# Mutational analysis of a minibinder against a ParE-like toxin

An arginine projects from a short strand of the target, a bacterial ParE-like toxin domain protein of a type II toxin-antitoxin system. Beside it, two helices present leucines and isoleucines bordered by charged residues. A 94-residue helical minibinder was modelled against this surface. Every structure and effect on binding described here came from prediction, and is at best a reasonable guess rather than a measurement.

Target sequence: MVKMMNHNRLQLLPKAEKAIKKLTKKDAALKQRLIEALRQILTDPAEAGEAKTGDLAGIYGYDIYHRGINYEIAYLIDQDDSGHVVVVVVLVGTRENFYEELKRYMKTNQAPFSKP

Starting binder sequence: DLRERLRRAFVAFARRAIAKAEKKPTDEERELIEILREFIREVEAVDDDGDTSFFSVFLELEIYMEAFPEYNSDLFWDFDDALDDFDDDYEDEQ

Here is the predicted structure of the unmutated complex.
């Protein structure tokens, strides 16, 4: 059990990586909350976030409330060639345009998530 | 260059953590050693055209190291700040 516990992997898509860098650059406390959230997601991806429905079926959302702002981590649960779970973070952001940007991504990038 | 200095600092940190854990490893520390060895391989494979960035590798390791606070270091935060400034110069010139 212990040998297998921490092989869930994290992949950040380019937009998610840029968003995380930007959001955490000025705010160490937000970075820490983001790390704690990602750790919870990696521990049990299907339970940590809420499964979305409709056009966003297959996406999970995890909310972080920080200093009056609701940040959301949108992620997919995938597997690598060995069958290990990979959490693919698609987008991180706040409210307005978040769902529209996520829908646009889903329509454009329906192939397996891998970064160039 | 700066990218190589960061790579070497990260590898040095991971090797020190491995050396400490190898003295009298618990079952959890044996898993940590395997994870750290894998992250060293990933860090050594990072390049400008690769599939993985330093930021992604450091963030993932920082998440795993929260389970091992006696091995965690503020250096991860310092590396993230330095690497983020470096990536800004590389990607966004505005």
């Amino acid at each position: 059990m212990v040998k297998m516990m921490n092989h869930n992997r994290l992949q950040l898509l380019p937009k998610a990586e840029k968003a995380i860098k930007k959001l955490t650059k000025k705010d160490a406390a937000l970075k820490q909350r983001l790390i704690e959230a990602l750790r919870q997601i990696l521990t049990d991806p299907a339970e940590a976030g809420e499964a979305k429905t409709g056009d966003l079926a297959g996406i999970y959302g995890y909310d972080i409330y920080h200093r009056g702002i609701n940040y959301e981590i949108a992620y997919l649960i995938d597997q690598d060639d060995s069958g290990h779970v990979v959490v693919v973070v698609v987008l991180v952001g706040t409210r307005e345009n978040f769902y529209e940007e996520l829908k646009r991504y889903m329509k454009t990038n329906q192939a397996p998530f891998s970064k160039p | 260059d700066l990218r190589e200095r960061l790579r070497r600092a990260f590898v040095a940190f991971a090797r020190r953590a491995i050396a400490k854990a190898e003295k009298k490893p618990t079952d959890e520390e044996r898993e940590l050693i395997e994870i750290l060895r894998e992250f060293i391989r990933e860090v050594e494979a990072v390049d400008d055209d690769g599939d993985t960035s330093f930021f992604s590798v450091f963030l993932e390791l920082e998440i795993y190291m929260e389970a091992f606070p006696e091995y965690n270091s503020d250096l991860f935060w310092d590396f993230d700040d330095a690497l983020d400034d470096f990536d800004d110069d590389y990607e966004d010139e505005q």

Each variant was made from, and compared with, the current lead, meaning the best design up to that point. Residues belong to the binder unless assigned to the target.

## p.Asp51Lys

The first variant reversed the charge of Asp51, a loop residue with no stable target contact. In the presence of p.Asp51Lys, predicted binding appeared unaffected. Lys51 only grazed target Gln11, probably too lightly for its charge to matter, and the starting design remained the current lead.

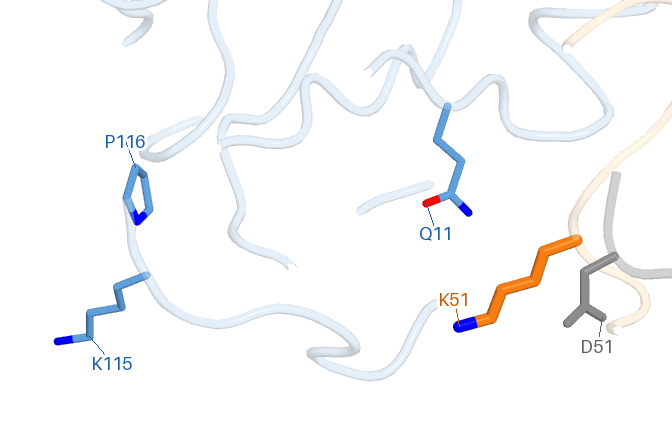
The p.Asp51Lys site, with the old side chain in gray, the new one in orange, and target Gln11, Lys115 and Pro116 in blue. Dashes in these pictures mark polar contacts in a single prediction; the text counts only contacts that most of the models share.

## p.Glu31Ala and p.Asp51Lys

The same loop mutation was paired with p.Glu31Ala in helix 2, where the glutamate had hydrogen-bonded to the backbone of target Met5. With both in place, modelled binding stayed level, and neither was kept. Ala31 rested against target Met4, suggesting that the hydrogen bond was dispensable or offset by packing.

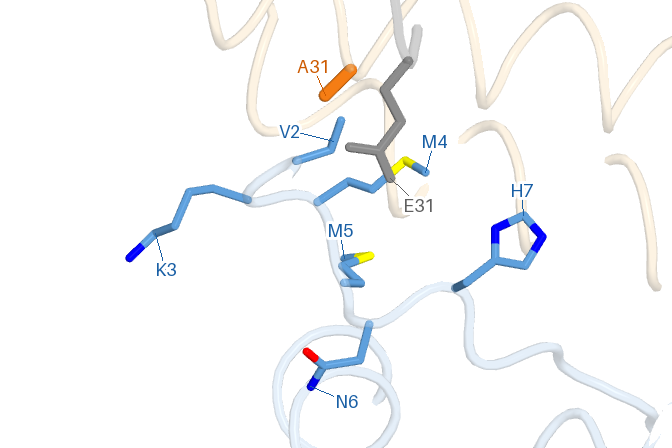
The p.Glu31Ala site beside target Met4, Met5 and Asn6.

## p.Glu60Arg

In helix 3, Glu60 lay against target Arg9 and Leu10, forming a salt bridge with the first and a hydrogen bond to the backbone of the second. For p.Glu60Arg, the predicted call was no difference, and it was set aside. Arg60 kept only the packing against target Leu10, the binder shifted, and Glu42 lost its own bridge to target Arg9. The contacts did not explain why these losses were tolerated.

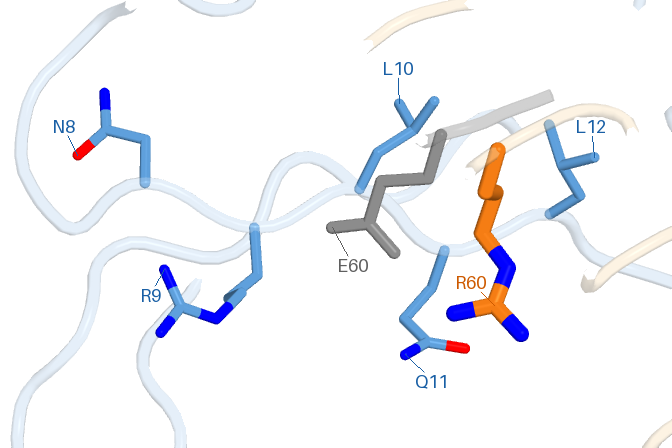
The p.Glu60Arg site with target Arg9, Leu10 and Gln11.

## p.Asp85Trp

Asp85, in helix 4, only brushed target Lys25. In the presence of p.Asp85Trp, computed binding appeared unchanged, and the current lead stood. The binder shifted, but the tryptophan found no lasting partner, so its large ring presumably buried little target surface.

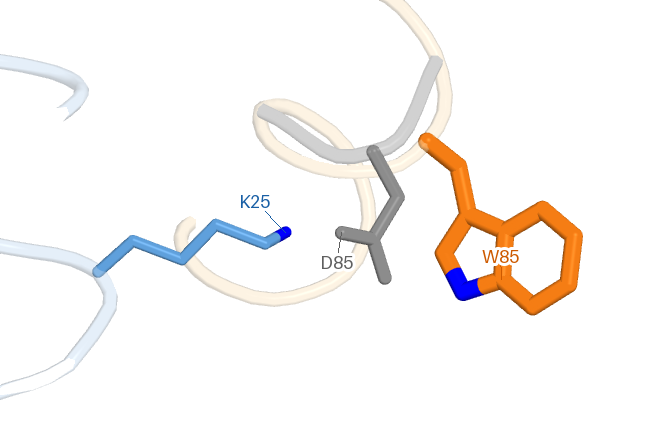
The p.Asp85Trp site near target Lys25.

## p.Asp51Lys and p.Ile63Ala

Here p.Asp51Lys, at the loop position that lacked a partner, accompanied p.Ile63Ala in helix 3, where isoleucine touched target Leu38, Arg39 and Leu42. With both in place, predicted binding rose, and this variant became the current lead.

Ala63 still met target Leu38 and Arg39, while Lys51 again grazed target Gln11. Elsewhere, Glu38, Glu42 and Leu59 gained packing against target His7, Arg9 and Ile20, respectively. Because p.Asp51Lys alone had been neutral, the alanine was the likelier cause, perhaps by letting the helix seat more closely.

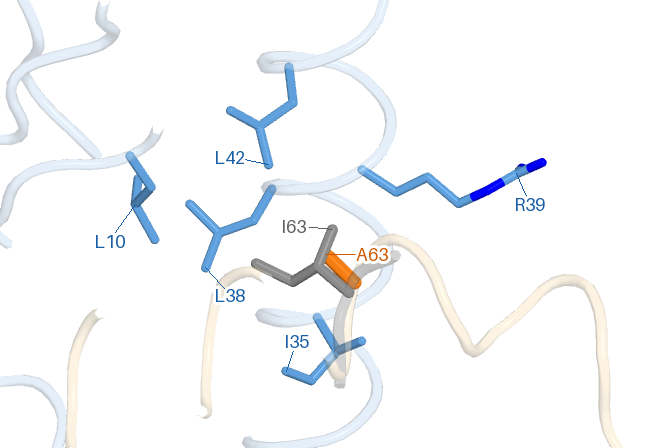
The p.Ile63Ala site facing target Leu38, Arg39 and Leu42.

## p.Ala63Glu and p.Trp77Tyr

The mutation p.Ala63Glu placed an acid where alanine met target Leu38 and Arg39, and p.Trp77Tyr altered a helix 4 residue without stable target contact. The predicted call was far worse, and both were discarded. The binder could not be placed reliably, so no new contacts could be read. Crowding a carboxylate against a leucine may have been costly, although losing the tryptophan could also have disturbed the binder's fold.

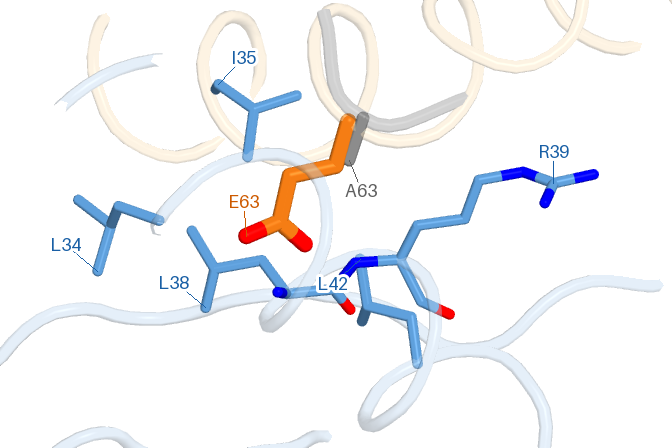
The p.Ala63Glu mutation laid onto the earlier design's pose, with target Ile35, Leu38, Arg39 and Leu42.

## p.Ala63Arg and p.Asp87Thr

The same alanine next became arginine, while p.Asp87Thr removed a loop residue's salt bridge to target Lys21. In the presence of this pair, modelled binding appeared greatly diminished, and the current lead was retained. Again no trustworthy arrangement emerged. Similar results with opposite charges suggested that position 63 had little room for long, charged side chains, though neither was tested alone.

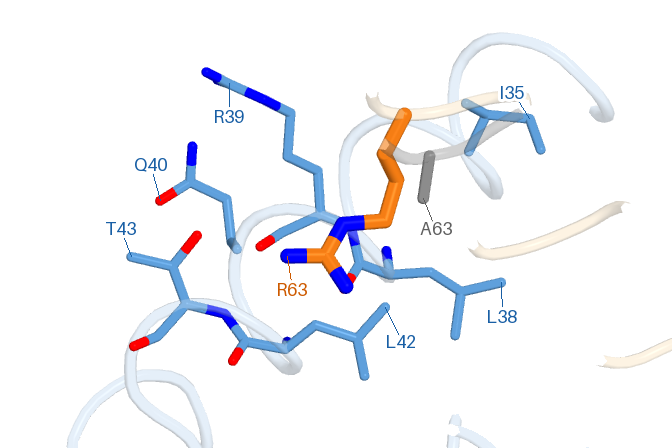
The p.Ala63Arg mutation laid onto the earlier design's pose, with target Leu38, Arg39 and Leu42.

## p.Glu62Met and p.Glu66Arg

Two helix 3 glutamates were replaced together. Glu62 bridged to target Lys31 and touched target Ile35, while Glu66 lay against target Arg39 and the like-charged target Glu36. With p.Glu62Met and p.Glu66Arg in place, predicted binding stayed level, and neither was adopted.

Met62 kept only the contact with target Ile35. Arg66 also reached that residue, bridged to target Glu36 and hydrogen-bonded to target Gln32, but sat near the positive target Arg39. One repulsion had plausibly been exchanged for another.

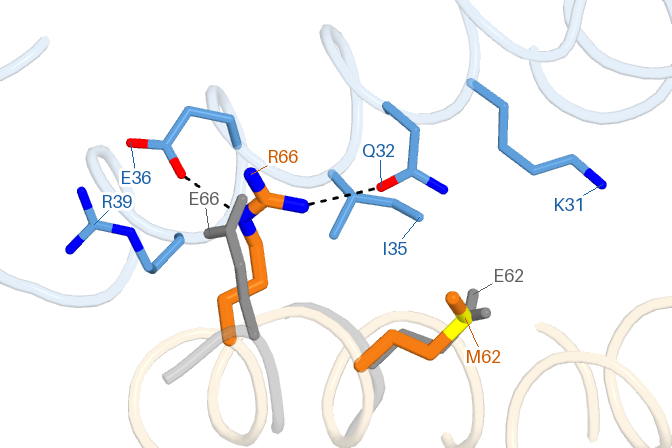
The p.Glu66Arg and p.Glu62Met sites along target Lys31, Gln32, Ile35, Glu36 and Arg39.

## p.Lys51Pro and p.Glu62Leu

Proline replaced Lys51, which grazed target Gln11, and leucine replaced Glu62, the partner of target Lys31 and Ile35. The computed call was worse, so the pair was dropped. Pro51 had no stable contact, and Leu62 touched target Ile35 without the salt bridge. Since the preceding variant had tolerated losing that bridge, a loop constrained by proline or a poorer fit of the branched leucine may have been responsible.

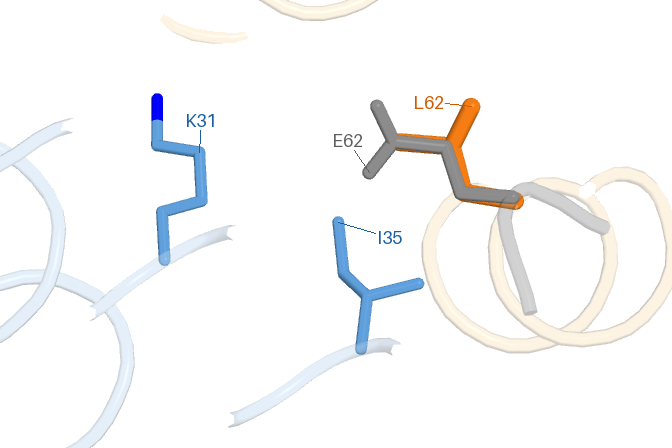
The p.Glu62Leu site with target Lys31 and Ile35.

## p.Glu66Leu

Glu66, lying against target Glu36 and Arg39, was now mutated alone. In the presence of p.Glu66Leu, predicted binding appeared enhanced, giving a new current lead. Leu66 nestled against target Ile35, Glu36 and Arg39. A neutral, hydrophobic side chain could probably cover the isoleucine and the aliphatic stems of both charged residues while repelling neither, which glutamate and arginine could not do.

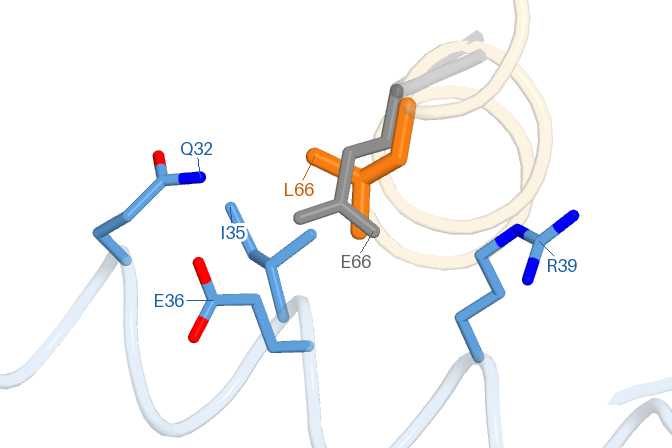
The p.Glu66Leu site among target Ile35, Glu36 and Arg39.

## p.Ile35Val and p.Glu60Gln

The binder's own Ile35, in helix 2 and without a steady partner, became valine, while Glu60, against target Arg9 and Leu10, became glutamine. With both in place, modelled binding fell sharply, and they were rejected.

Val35 skimmed target Asn6. Gln60 kept the backbone hydrogen bond to target Leu10 but left target Arg9, and neighbouring Leu59 and Tyr64 lost contacts. Removing a negative charge beside the arginine seemed the likelier cause, though it was not isolated.

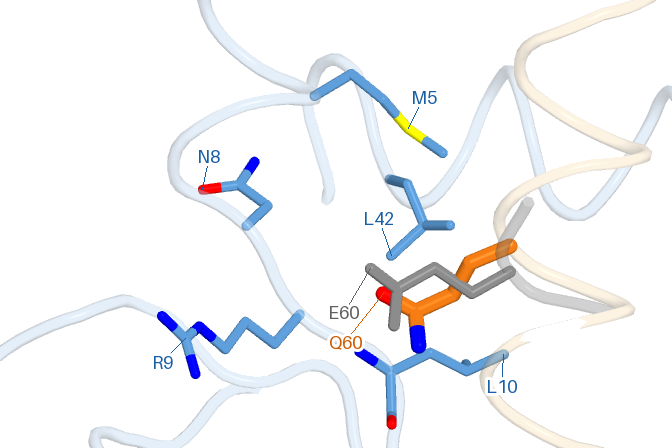
The p.Glu60Gln site with target Asn8, Arg9 and Leu10.

## p.Glu42Asn and p.Asp84Ser

Glu42, in helix 2, lay against target Arg9 in a salt bridge, whereas Asp84, in helix 4, scarcely reached target Lys25. For p.Glu42Asn with p.Asp84Ser, the predicted call was better, and both entered the current lead.

Asn42 kept the packing and hydrogen-bonded to target Arg9, while Ser84 made no stable contact. Glu38 traded a bridge to that arginine for packing and a hydrogen bond with target His7. Having fewer acids around one arginine may have allowed a better polar network, but the two mutations could not be credited separately.

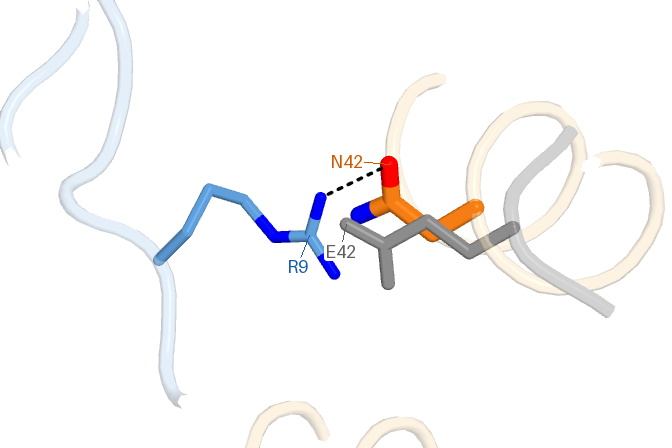
The p.Glu42Asn site beside target Arg9.

## p.Val57Asn and p.Asp80Tyr

Asparagine replaced Val57 of helix 3, which brushed target Arg9, and tyrosine replaced Asp80 of helix 4, which bridged to target Lys31. In their presence, computed binding appeared much diminished, and neither was kept.

Asn57 hydrogen-bonded to target Arg9, and Tyr80 leaned on target Lys31. The binder shifted, parting Asn42 from the arginine and breaking the bridge from Glu62 to the lysine. New contacts, including a bridge from Asp81 to target Lys31, apparently failed to compensate.

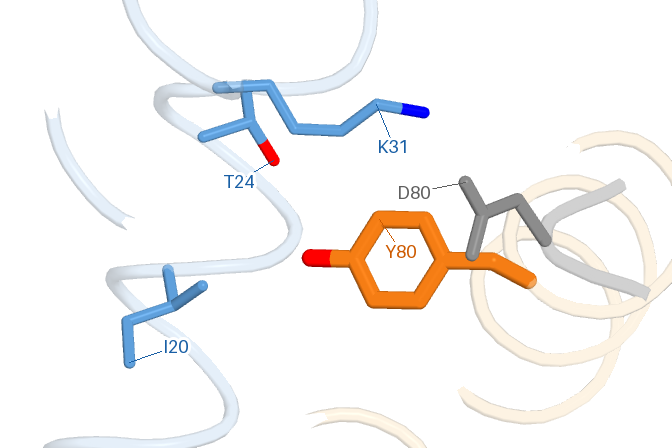
The p.Asp80Tyr site with target Ile20, Thr24 and Lys31.

## p.Glu60Asn

In the current lead, Glu60 engaged both the charge of target Arg9 and the backbone of target Leu10. With p.Glu60Asn in place, predicted binding fell steeply, so glutamate stayed. Asn60 merely touched target Leu10, probably lacking the reach and charge for the two polar interactions. Arginine had lost them too without penalty, but in an earlier design that shifted position, so their importance may have depended on context.

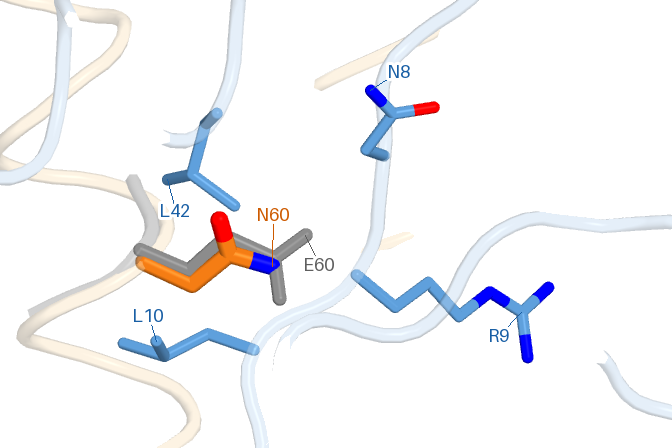
The p.Glu60Asn site with target Arg9, Leu10 and Leu42.

## p.Asn42Asp and p.Glu60Phe

Two partners of target Arg9 were changed, the hydrogen-bonded Asn42 to aspartate and the salt-bridged Glu60 to phenylalanine. The modelled call was far worse, and the current lead stood. Asp42 and Glu38 bridged to the arginine, and Glu38 left target His7. Phe60 lay against target Leu10 and Leu42 but could not hydrogen-bond to the strand. Either that loss or the renewed acid at position 42 could have contributed.

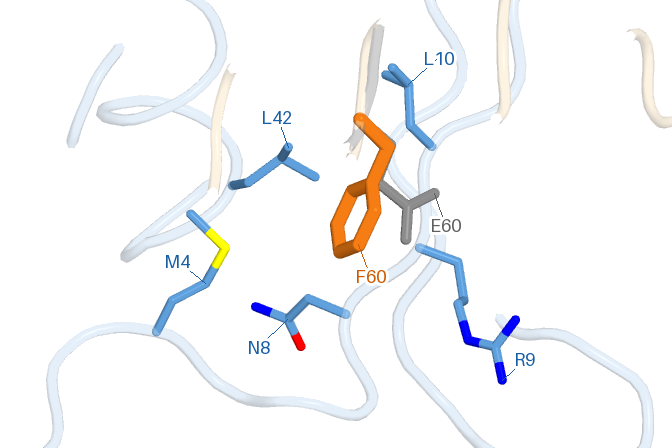
The p.Glu60Phe site facing target Arg9, Leu10 and Leu42.

## p.Glu34Ser and p.Glu62Gln

Serine replaced Glu34, a helix 2 residue with no lasting target contact, and glutamine replaced Glu62 beside target Lys31 and Ile35. In the presence of both, predicted binding appeared unaffected, and they were not carried forward. Ser34 skimmed target Met5 and His7, while Gln62 still touched target Ile35. The salt bridge from position 62 again seemed dispensable.

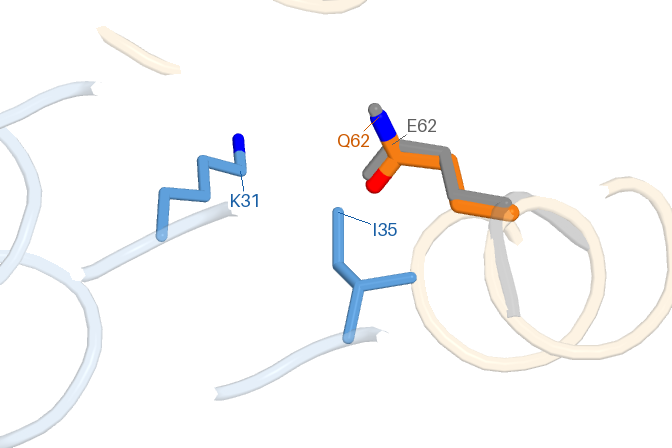
The p.Glu62Gln site near target Lys31 and Ile35.

## p.Glu38Gln and p.Leu83Glu

Glu38, in helix 2, touched and hydrogen-bonded to target His7, while Leu83, in helix 4, grazed target Lys21. With p.Glu38Gln and p.Leu83Glu in place, computed binding fell, and both were discarded. Gln38 stayed against target His7, now bonding to its backbone, and Glu83 had no steady partner. Asp80 lost its bridge to target Lys31, so another charge in the already acidic helix 4 may have unsettled that region.

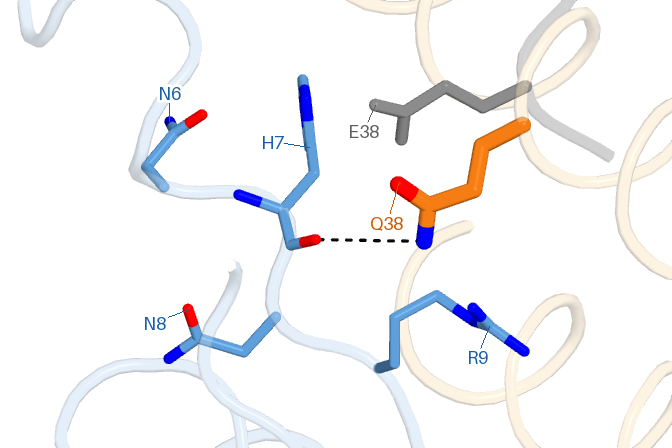
The p.Glu38Gln site with target Asn6, His7, Asn8 and Arg9.

## The final design and the target's preferences

The best design carried p.Glu42Asn, p.Asp51Lys, p.Ile63Ala, p.Glu66Leu and p.Asp84Ser. It was predicted to bind far better than the starting design, through a confidently modelled interface.

Final binder sequence: DLRERLRRAFVAFARRAIAKAEKKPTDEERELIEILREFIRNVEAVDDDGKTSFFSVFLELEAYMLAFPEYNSDLFWDFDDALSDFDDDYEDEQ

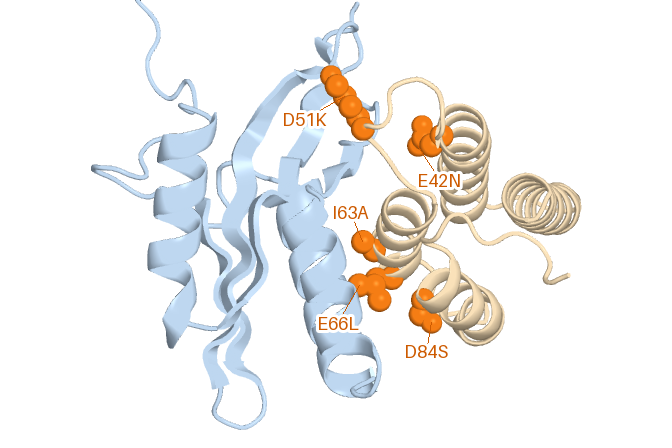
The whole final complex, with the target in pale blue, the binder in pale orange and side chains that differ from the start as orange spheres.

Helix 3 carried most of the interface. Phe55 lay against target Leu12, Glu17, Ile20 and Lys21, Leu59 against target Leu10, Ile20 and Leu38, and Tyr64 against target His7 and Leu42, although none of the three was varied. Alongside them, the predictions favored a small residue at position 63 and a neutral, hydrophobic one at 66. Position 62 accepted methionine or glutamine in paired variants, each still touching target Ile35.

Along the target strand, the predictions favored glutamate at position 60, pairing with target Arg9 and the backbone of target Leu10. Less certainly, because the evidence came from paired mutations, they favored asparagine at 42, glutamate at 38 facing target His7, and aspartate at 80 facing target Lys31. They argued against long, charged residues at 63 and against asparagine, and probably glutamine or phenylalanine, at 60, with proline at 51 and an acid at 83 also suspect.